# Fitting a nanobody to an acidic, aromatic surface

Exposed aromatic rings benefit from being covered, while acidic side chains resist losing their water unless a polar partner replaces it. A binder has to accommodate both at this largely β-strand site on a Bacillota protein, the large polyvalent protein associated domain-containing protein.

The target sequence, possibly a single domain: MKSTIVQSNSFEANRFKTISDFKDCMRWHGEVEFEWNGKNYSITHPDKISISEANKQETEKLCSTADEALEYKVGDDRLRDVITQVTVWSRTI

The starting nanobody: QVQLVESGGGSVQAGGSLRLSCAASGSIDSNYYYGWYRQAPGKQRELVAAINPNGDTLYADFVKGRFTISRDNAKNTVYLQMNSLKPEDTAVYYCKAFGLDEDTGRFIDSYWGQGTQVTVSS

In silico complex, binder last:
């Protein structure tokens, strides 16, 4: 079976349009590279949801649920409050 | 080593236009993403416009059609054409460039310019 990740080059196609879209992405272990206010963030799924500033392991938070990940602070903002506005550069799902 | 150099900033009266340039030097790939950001004193740096390797663009809501991002891959240069400038557009404007790994989609490199001042007087 051919495994194909369909990556869109469109910013709108990559954007999380709702919090539910983000939770679905986490449910399927989607990996996300996004930015908010000039800072880059990475989401991966080693065992739990890992969220951190990109390439800054010391900022990592391991979250058991998408709701917990949505409380991560991106600068002065909770991810939950800005998740539909962040610039998503890459996502696997 | 990649360096980004912004130019084209300056002072202009409201309603005026400026064109910013961001020239990349060093080993930068045509597959890089570019963004223009701005930061006014006491405020957070905010995205103004972004362009991906395929030329797709994204604009912040406050742009409202006044600015246009473009790229010239042959020159490794990205531009921001700013029209109908307002005093609230006064800020230091920064260029950002970064790559994504084609296999994993993860950030590999990220570079910032040193900024160029834009001042719009009423």
């Amino acid at each position: 079976m051919k495994s194909t990740i369909v990556q869109s080059n469109s910013f709108e196609a990559n954007r999380f349009k709702t919090i539910s879209d983000f939770k679905d992405c986490m449910r399927w272990h989607g990996e996300v590279e996004f930015e908010w206010n000039g800072k880059n963030y990475s989401i991966t799924h080693p065992d739990k949801i890992s969220i951190s500033e990109a390439n800054k392991q010391e900022t990592e938070k391991l979250c058991s649920t998408a709701d917990e990940a949505l409380e991560y602070k991106v600068g002065d903002d909770r991810l939950r409050d800005v998740i539909t506005q962040v610039t998503v550069w890459s996502r696997t799902i | 080593q990649v360096q980004l150099v912004e130019s084209g900033g300056g002072s202009v009266q409201a309603g005026g236009s400026l064109r910013l340039s961001c020239a990349a030097s060093g080993s930068i790939d045509s597959n890089y993403y570019y963004g223009w950001y701005r930061q006014a004193p006491g405020k957070q740096r905010e995205l103004v416009a972004a362009i991906n390797p395929n030329g797709d663009t994204l604009y912040a809501d406050f742009v409202k059609g006044r600015f246009t991002i473009s790229r010239d891959n042959a020159k490794n240069t990205v531009y921001l054409q700013m029209n109908s400038l307002k005093p609230e557009d006064t800020a230091v404007y920064y260029c950002k460039a970064f790559g994504l790994d084609e296999d994993t989609g993860r950030f590999i490199d990220s570079y910032w310019g040193q900024g160029t001042q834009v001042t719009v007087s009423s």

All structures and effects on binding here are computed predictions, not measurements. Numbering runs sequentially along each chain, and residues belong to the nanobody unless labelled as the target's.

## N52S and E102R

The prediction for N52S with E102R is enhanced affinity. In CDR2, S52 gives up asparagine's hydrogen bond to the target's N9 backbone but stays against target F11. The smaller side chain may let its neighbours settle: Y33 now meets that ring, and D56 bonds to the target's S10 backbone. CDR3 position 102 has no lasting contact either way. Both substitutions carry forward.

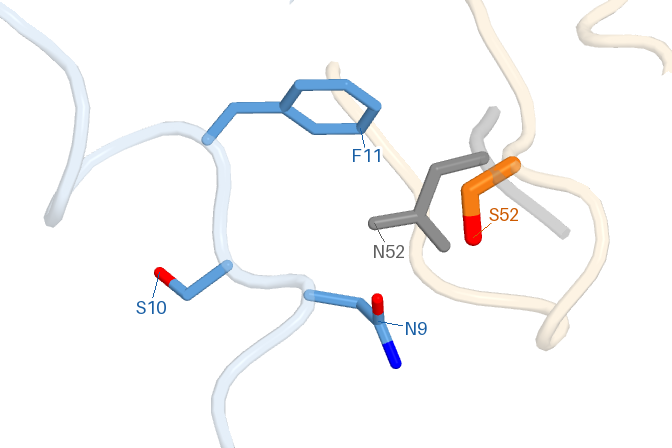
N52S, with the old side chain gray, the new one orange, and target N9, S10 and F11 blue. The close-ups each come from a single predicted structure, whose polar contacts are dashed; some don't hold up in repeat predictions, and the text doesn't count them.

## Y34R and S110E

Next come Y34R and S110E, giving a tighter predicted binder than the running best. In CDR3, S110 only grazes target N40, whereas the longer glutamate hydrogen-bonds to it. Neither residue at CDR1 position 34 engages the target steadily. The pose shifts, and D56 loses its contacts with target N9 and S10. The new bond may help, though its effect is not isolated. Both substitutions are kept.

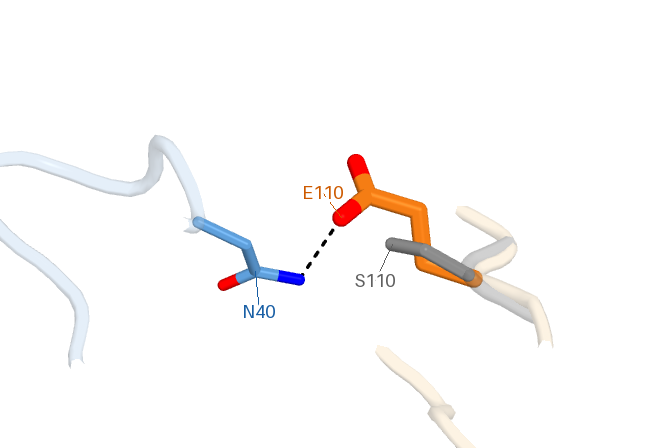
S110E beside target N40.

## D56I and G105N

The D56I and G105N variant is predicted to bind less strongly. D56's packing against target F11 and G105's backbone hydrogen bond to target S90 both fade to glancing contacts. The nanobody shifts, bringing L100 against target E33 but pulling R106 off it and breaking E110's bond to target N40. The running best stands.

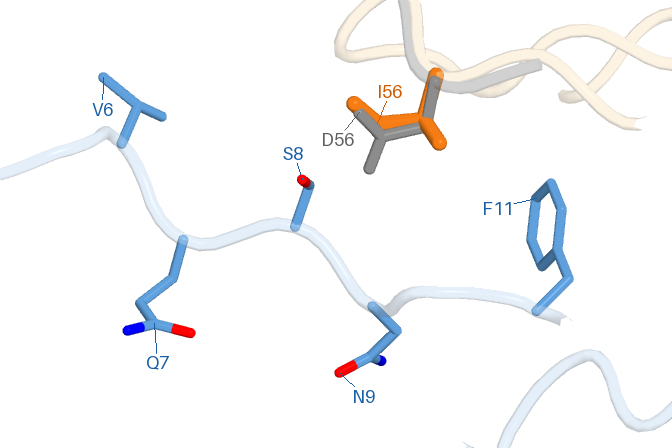
D56I near target S8, N9 and F11.

## N54K and F107K

If N54K and F107K are introduced, predicted binding is greatly impaired. N54 in CDR2 only brushes target Q7, but F107 in CDR3 nestles among target E33, F34, N40, A54 and W89. A charged lysine is plausibly a poor replacement for that ring, although no reliable pose emerges to confirm it. The pair is dropped.

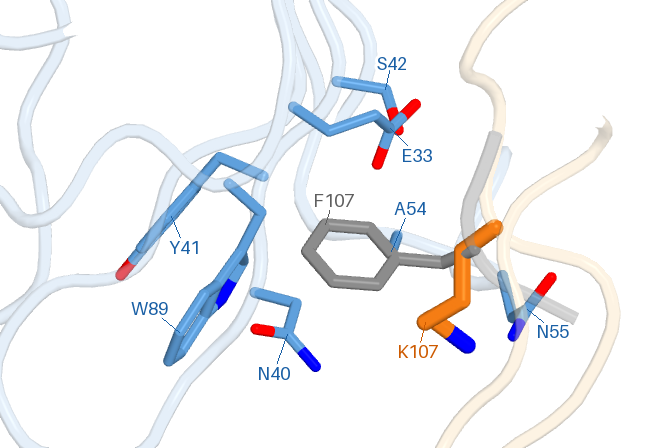
F107K with target E33, N40, A54 and W89.

## F107N and E110Y

The computed consequence of F107N with E110Y is much weaker binding. Small, polar asparagine probably cannot reproduce the ring's packing, and tyrosine replaces the carboxylate that bonds to target N40. This candidate cannot be placed with confidence and is set aside.

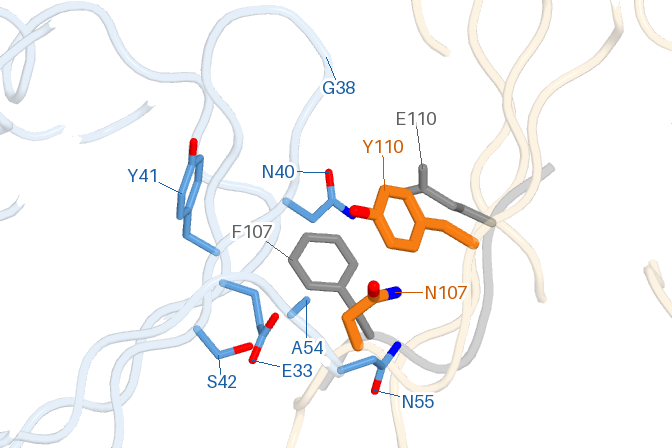
F107N and E110Y with target E33, G38, N40 and A54.

## L100S and E110R

For L100S with E110R, the prediction is sharply reduced affinity. Serine loses the CDR3 leucine's hydrophobic contact with target W89, and arginine loses the bond to target N40. In the shifted pose, K96's salt bridge to target E35 also disappears. Adding positive charge near an acidic surface does not guarantee a pairing. Neither substitution is kept.

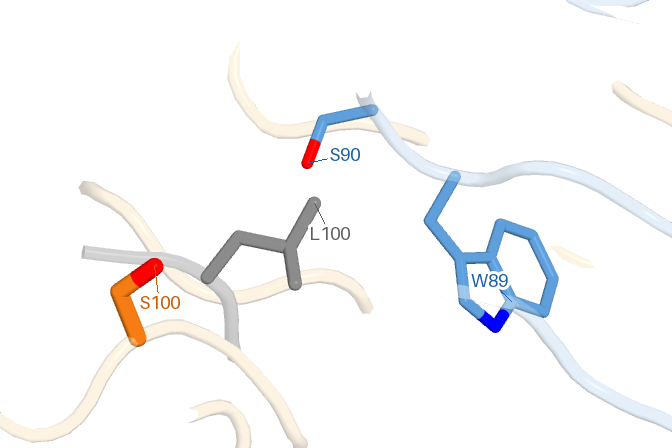
L100S beside target W89 and S90.

## L100F and D103G

Here L100F and D103G give a far looser predicted binder than the running best. F100 still meets target W89 and also reaches target E33, but G105 loses its backbone bond to target S90. Position 103 has no steady contact before or after. The ring may crowd CDR3, or glycine may make the loop too flexible. The running best stays.

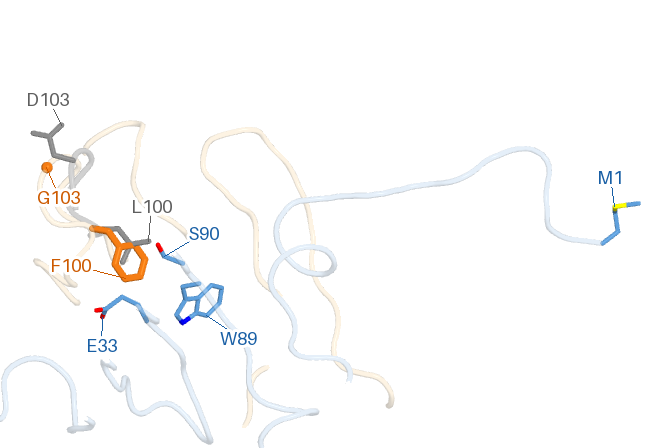
L100F and D103G with target E33, W89 and S90.

## D56H and F107K

The D56H and F107K variant is expected to bind far less strongly. It replaces the aspartate lying against target F11 and again puts a charge in place of F107's broad packing surface. Neither F107K candidate yields a dependable pose, which casts suspicion on the lysine without isolating it. Both substitutions are discarded.

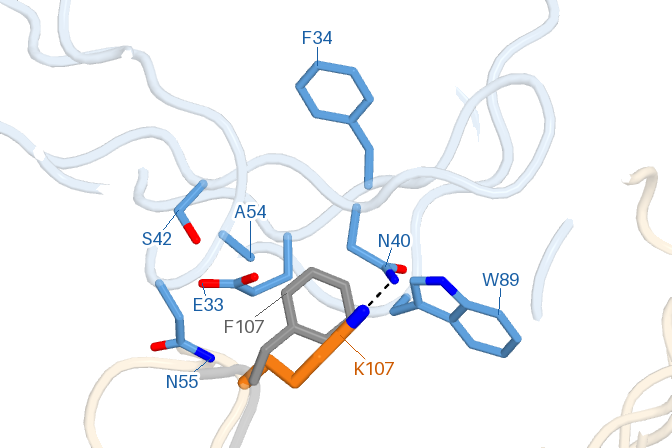
F107K with target E33, F34, N40, A54 and W89.

## F98Y and G105T

With F98Y and G105T, the computed verdict is severe impairment. Tyrosine adds a hydroxyl to the CDR3 ring touching target W89. Threonine adds a branched side chain where glycine's backbone bonds to target S90, possibly restricting the loop. Without a trustworthy pose the cause stays open, and the pair is dropped.

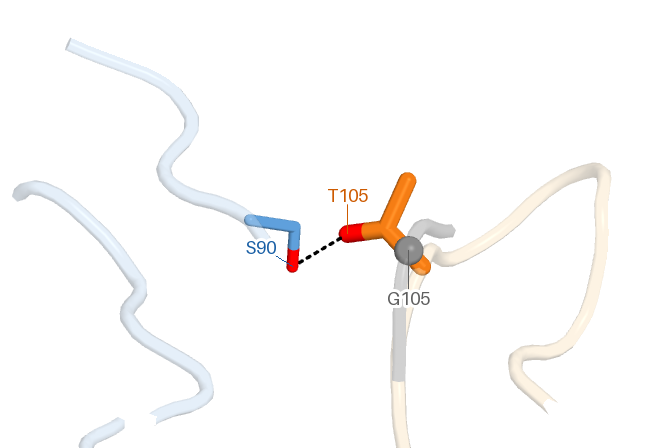
G105T beside target S90.

## F98Y and F107S

The predicted result of F98Y with F107S is greatly weakened binding. In a shifted pose, Y98 rests against target N40 and W89, so tyrosine can fit. S107 hydrogen-bonds to target N55, but the phenylalanine's packing and its backbone bond to target E33 are gone. A polar contact seems poor compensation, and the running best holds.

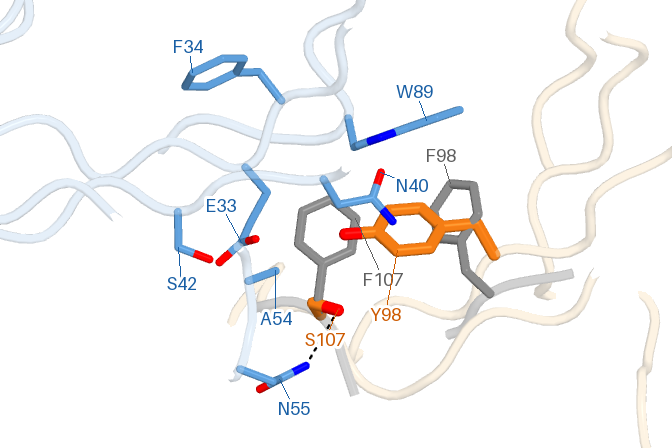
F107S and F98Y with target E33, N40, N55 and W89.

## F98L and F107M

The computed call on F98L with F107M is enhanced affinity. L98 maintains contact with target W89. M107 packs against target N40 and A54, keeps the backbone bond to target E33 and adds another to target N55. As the pose shifts, A50, S52 and D56 gain contacts with target F11, while L47 leaves target T87 and K96 loses its bonds to target G38 and N40.

Unlike lysine, asparagine or serine, methionine is both sizeable and nonpolar, suggesting that position 107 needs hydrophobic bulk more than a ring. This candidate becomes the running best.

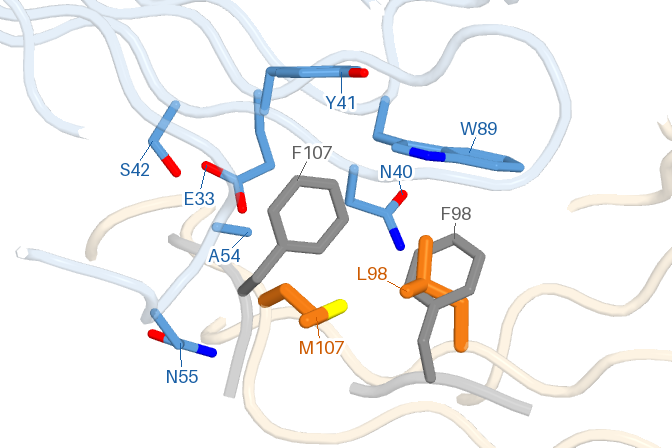
F107M and F98L with target E33, N40, A54, N55 and W89.

## I51F and G105Q

Turning to I51F and G105Q, the modelled binder is far looser than the running best. CDR2 position 51 only skims target F11 with either side chain. Q105 restores the backbone bond to target S90, which has lapsed in the running best, and Y33 bonds to the target's W89 backbone. These gains do not explain the result. Neither substitution is retained.

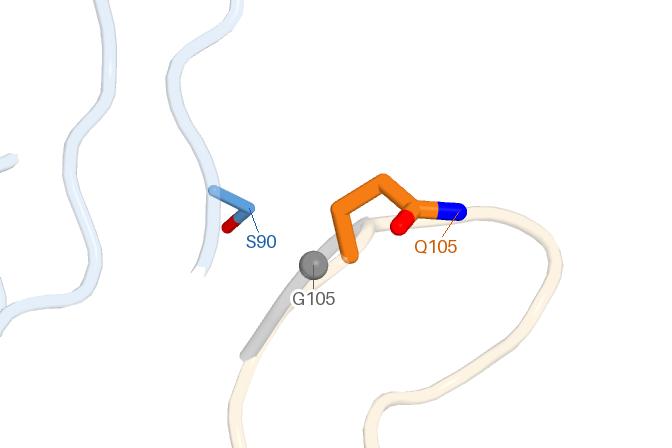
G105Q beside target S90.

## D56R and G105N

The D56R and G105N variant is predicted to bind much less strongly. D56 lies against target S10 and F11 and hydrogen-bonds to the latter's backbone, a role that long, positive arginine may not fill. Asparagine may also constrain the loop at 105. No convincing pose emerges, and the pair is dropped.

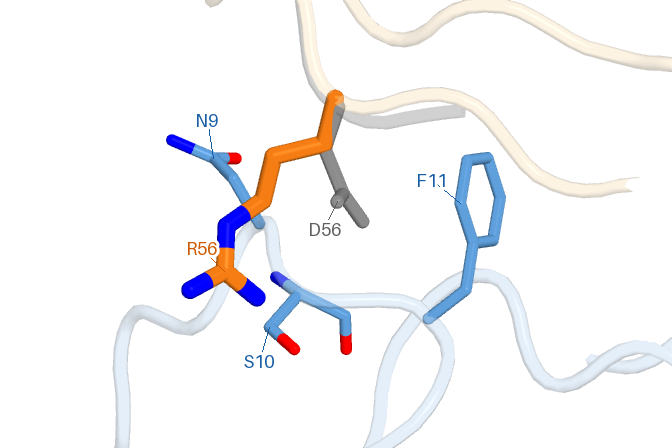
D56R laid onto the earlier design's pose, near target N9, S10 and F11.

## S52Y and K96N

If S52Y and K96N go in, predicted binding suffers greatly. Y52 spreads across target S10, F11 and W89, but Y33 and D56 lose their packing on target F11. In CDR3, neutral N96 forfeits the salt bridge to target E35, and R106's bridge to target E31 also breaks. Extra aromatic contact apparently cannot offset these losses. The running best is unchanged.

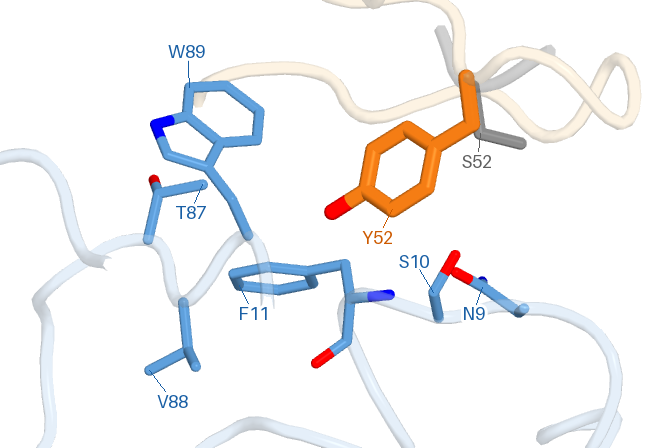
S52Y with target S10, F11 and W89.

## S52A and G105A

The modelled consequence of S52A with G105A is much weaker binding. A52 still meets target F11, and A105 merely grazes target E33. Yet the pose moves, separating R106 from target E31 and M107 from target A54. Even a methyl group at 105 may disturb the adjoining loop residues. The pair is discarded.

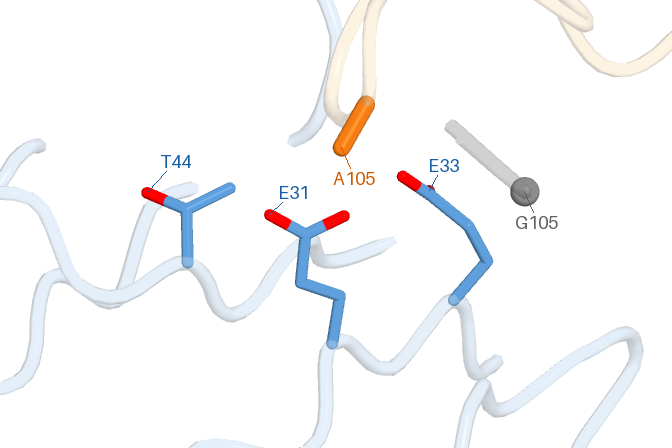
G105A, with the old binder laid onto the new pose, near target E31, E33 and T44.

## L98T and E110I

For L98T with E110I, the prediction is greatly reduced affinity. Threonine offers target W89 less hydrophobic surface, and isoleucine's side chain cannot hydrogen-bond to target N40. Either could matter, but the pose is too uncertain to tell. Neither carries forward.

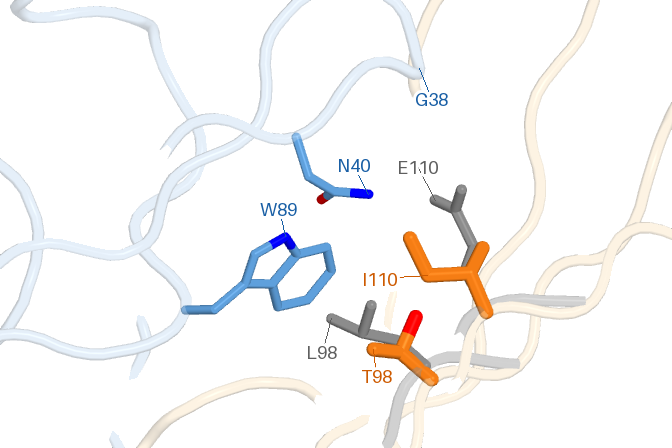
E110I and L98T laid onto the earlier design's pose, with target G38, N40 and W89.

## N54F and R106G

With N54F and R106G under evaluation, the predicted binder is far looser than the running best. F54 gains packing against target N9, but glycine removes R106's salt bridges to target E31 and E33, and M107 loses its backbone bond to target E33. Regained hydrogen bonds at K96 and G105 seem unable to replace that charge pairing. The running best stays.

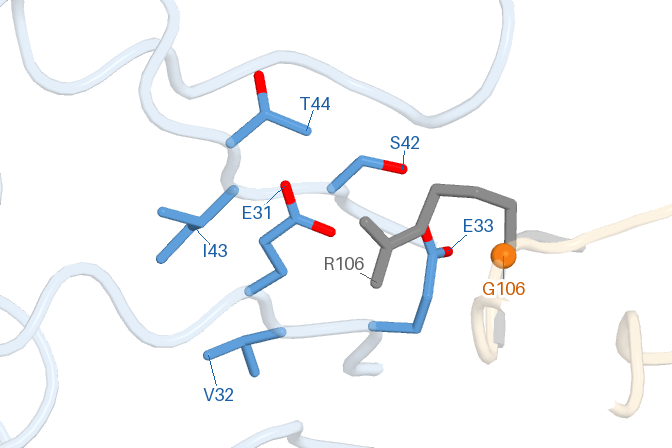
R106G with target E31, E33 and T44.

## What this target wants

The overall best design carries Y34R, N52S, F98L, E102R, F107M and S110E. It is predicted to bind far better than the start, with a confidently modelled interface.

Its sequence: QVQLVESGGGSVQAGGSLRLSCAASGSIDSNYYRGWYRQAPGKQRELVAAISPNGDTLYADFVKGRFTISRDNAKNTVYLQMNSLKPEDTAVYYCKALGLDRDTGRMIDEYWGQGTQVTVSS

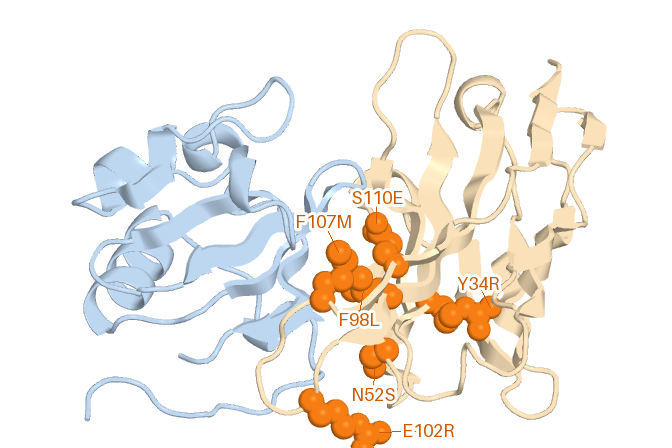
The final complex, with the target pale blue, the nanobody pale orange, and side chains that differ from the start as orange spheres.

The predictions favor covering the target's aromatic rings. Y33, L98 and L100 meet target W89, while Y33, A50, S52, D56 and L58 surround target F11. Leucine serves at 98 and 100, and small serine at 52. Position 107 does best with a substantial nonpolar side chain, methionine or phenylalanine.

They also favor well-placed polar partners: positive K96 for target E35, positive R106 for target E31 and E33, and hydrogen bonds from D56 to the target's F11 backbone and from E110 to target N40. Framework residues Y37, Q44 and W112 also contact the target but remain untested.

They disfavor charged or small polar residues at 107, loss of positive charge at 96 or 106, and replacement of G105, where every alternative tried accompanies weaker predicted binding. New aromatic bulk brings no predicted gain either, even when it adds contacts. Because the substitutions all come in pairs, each preference is an inference.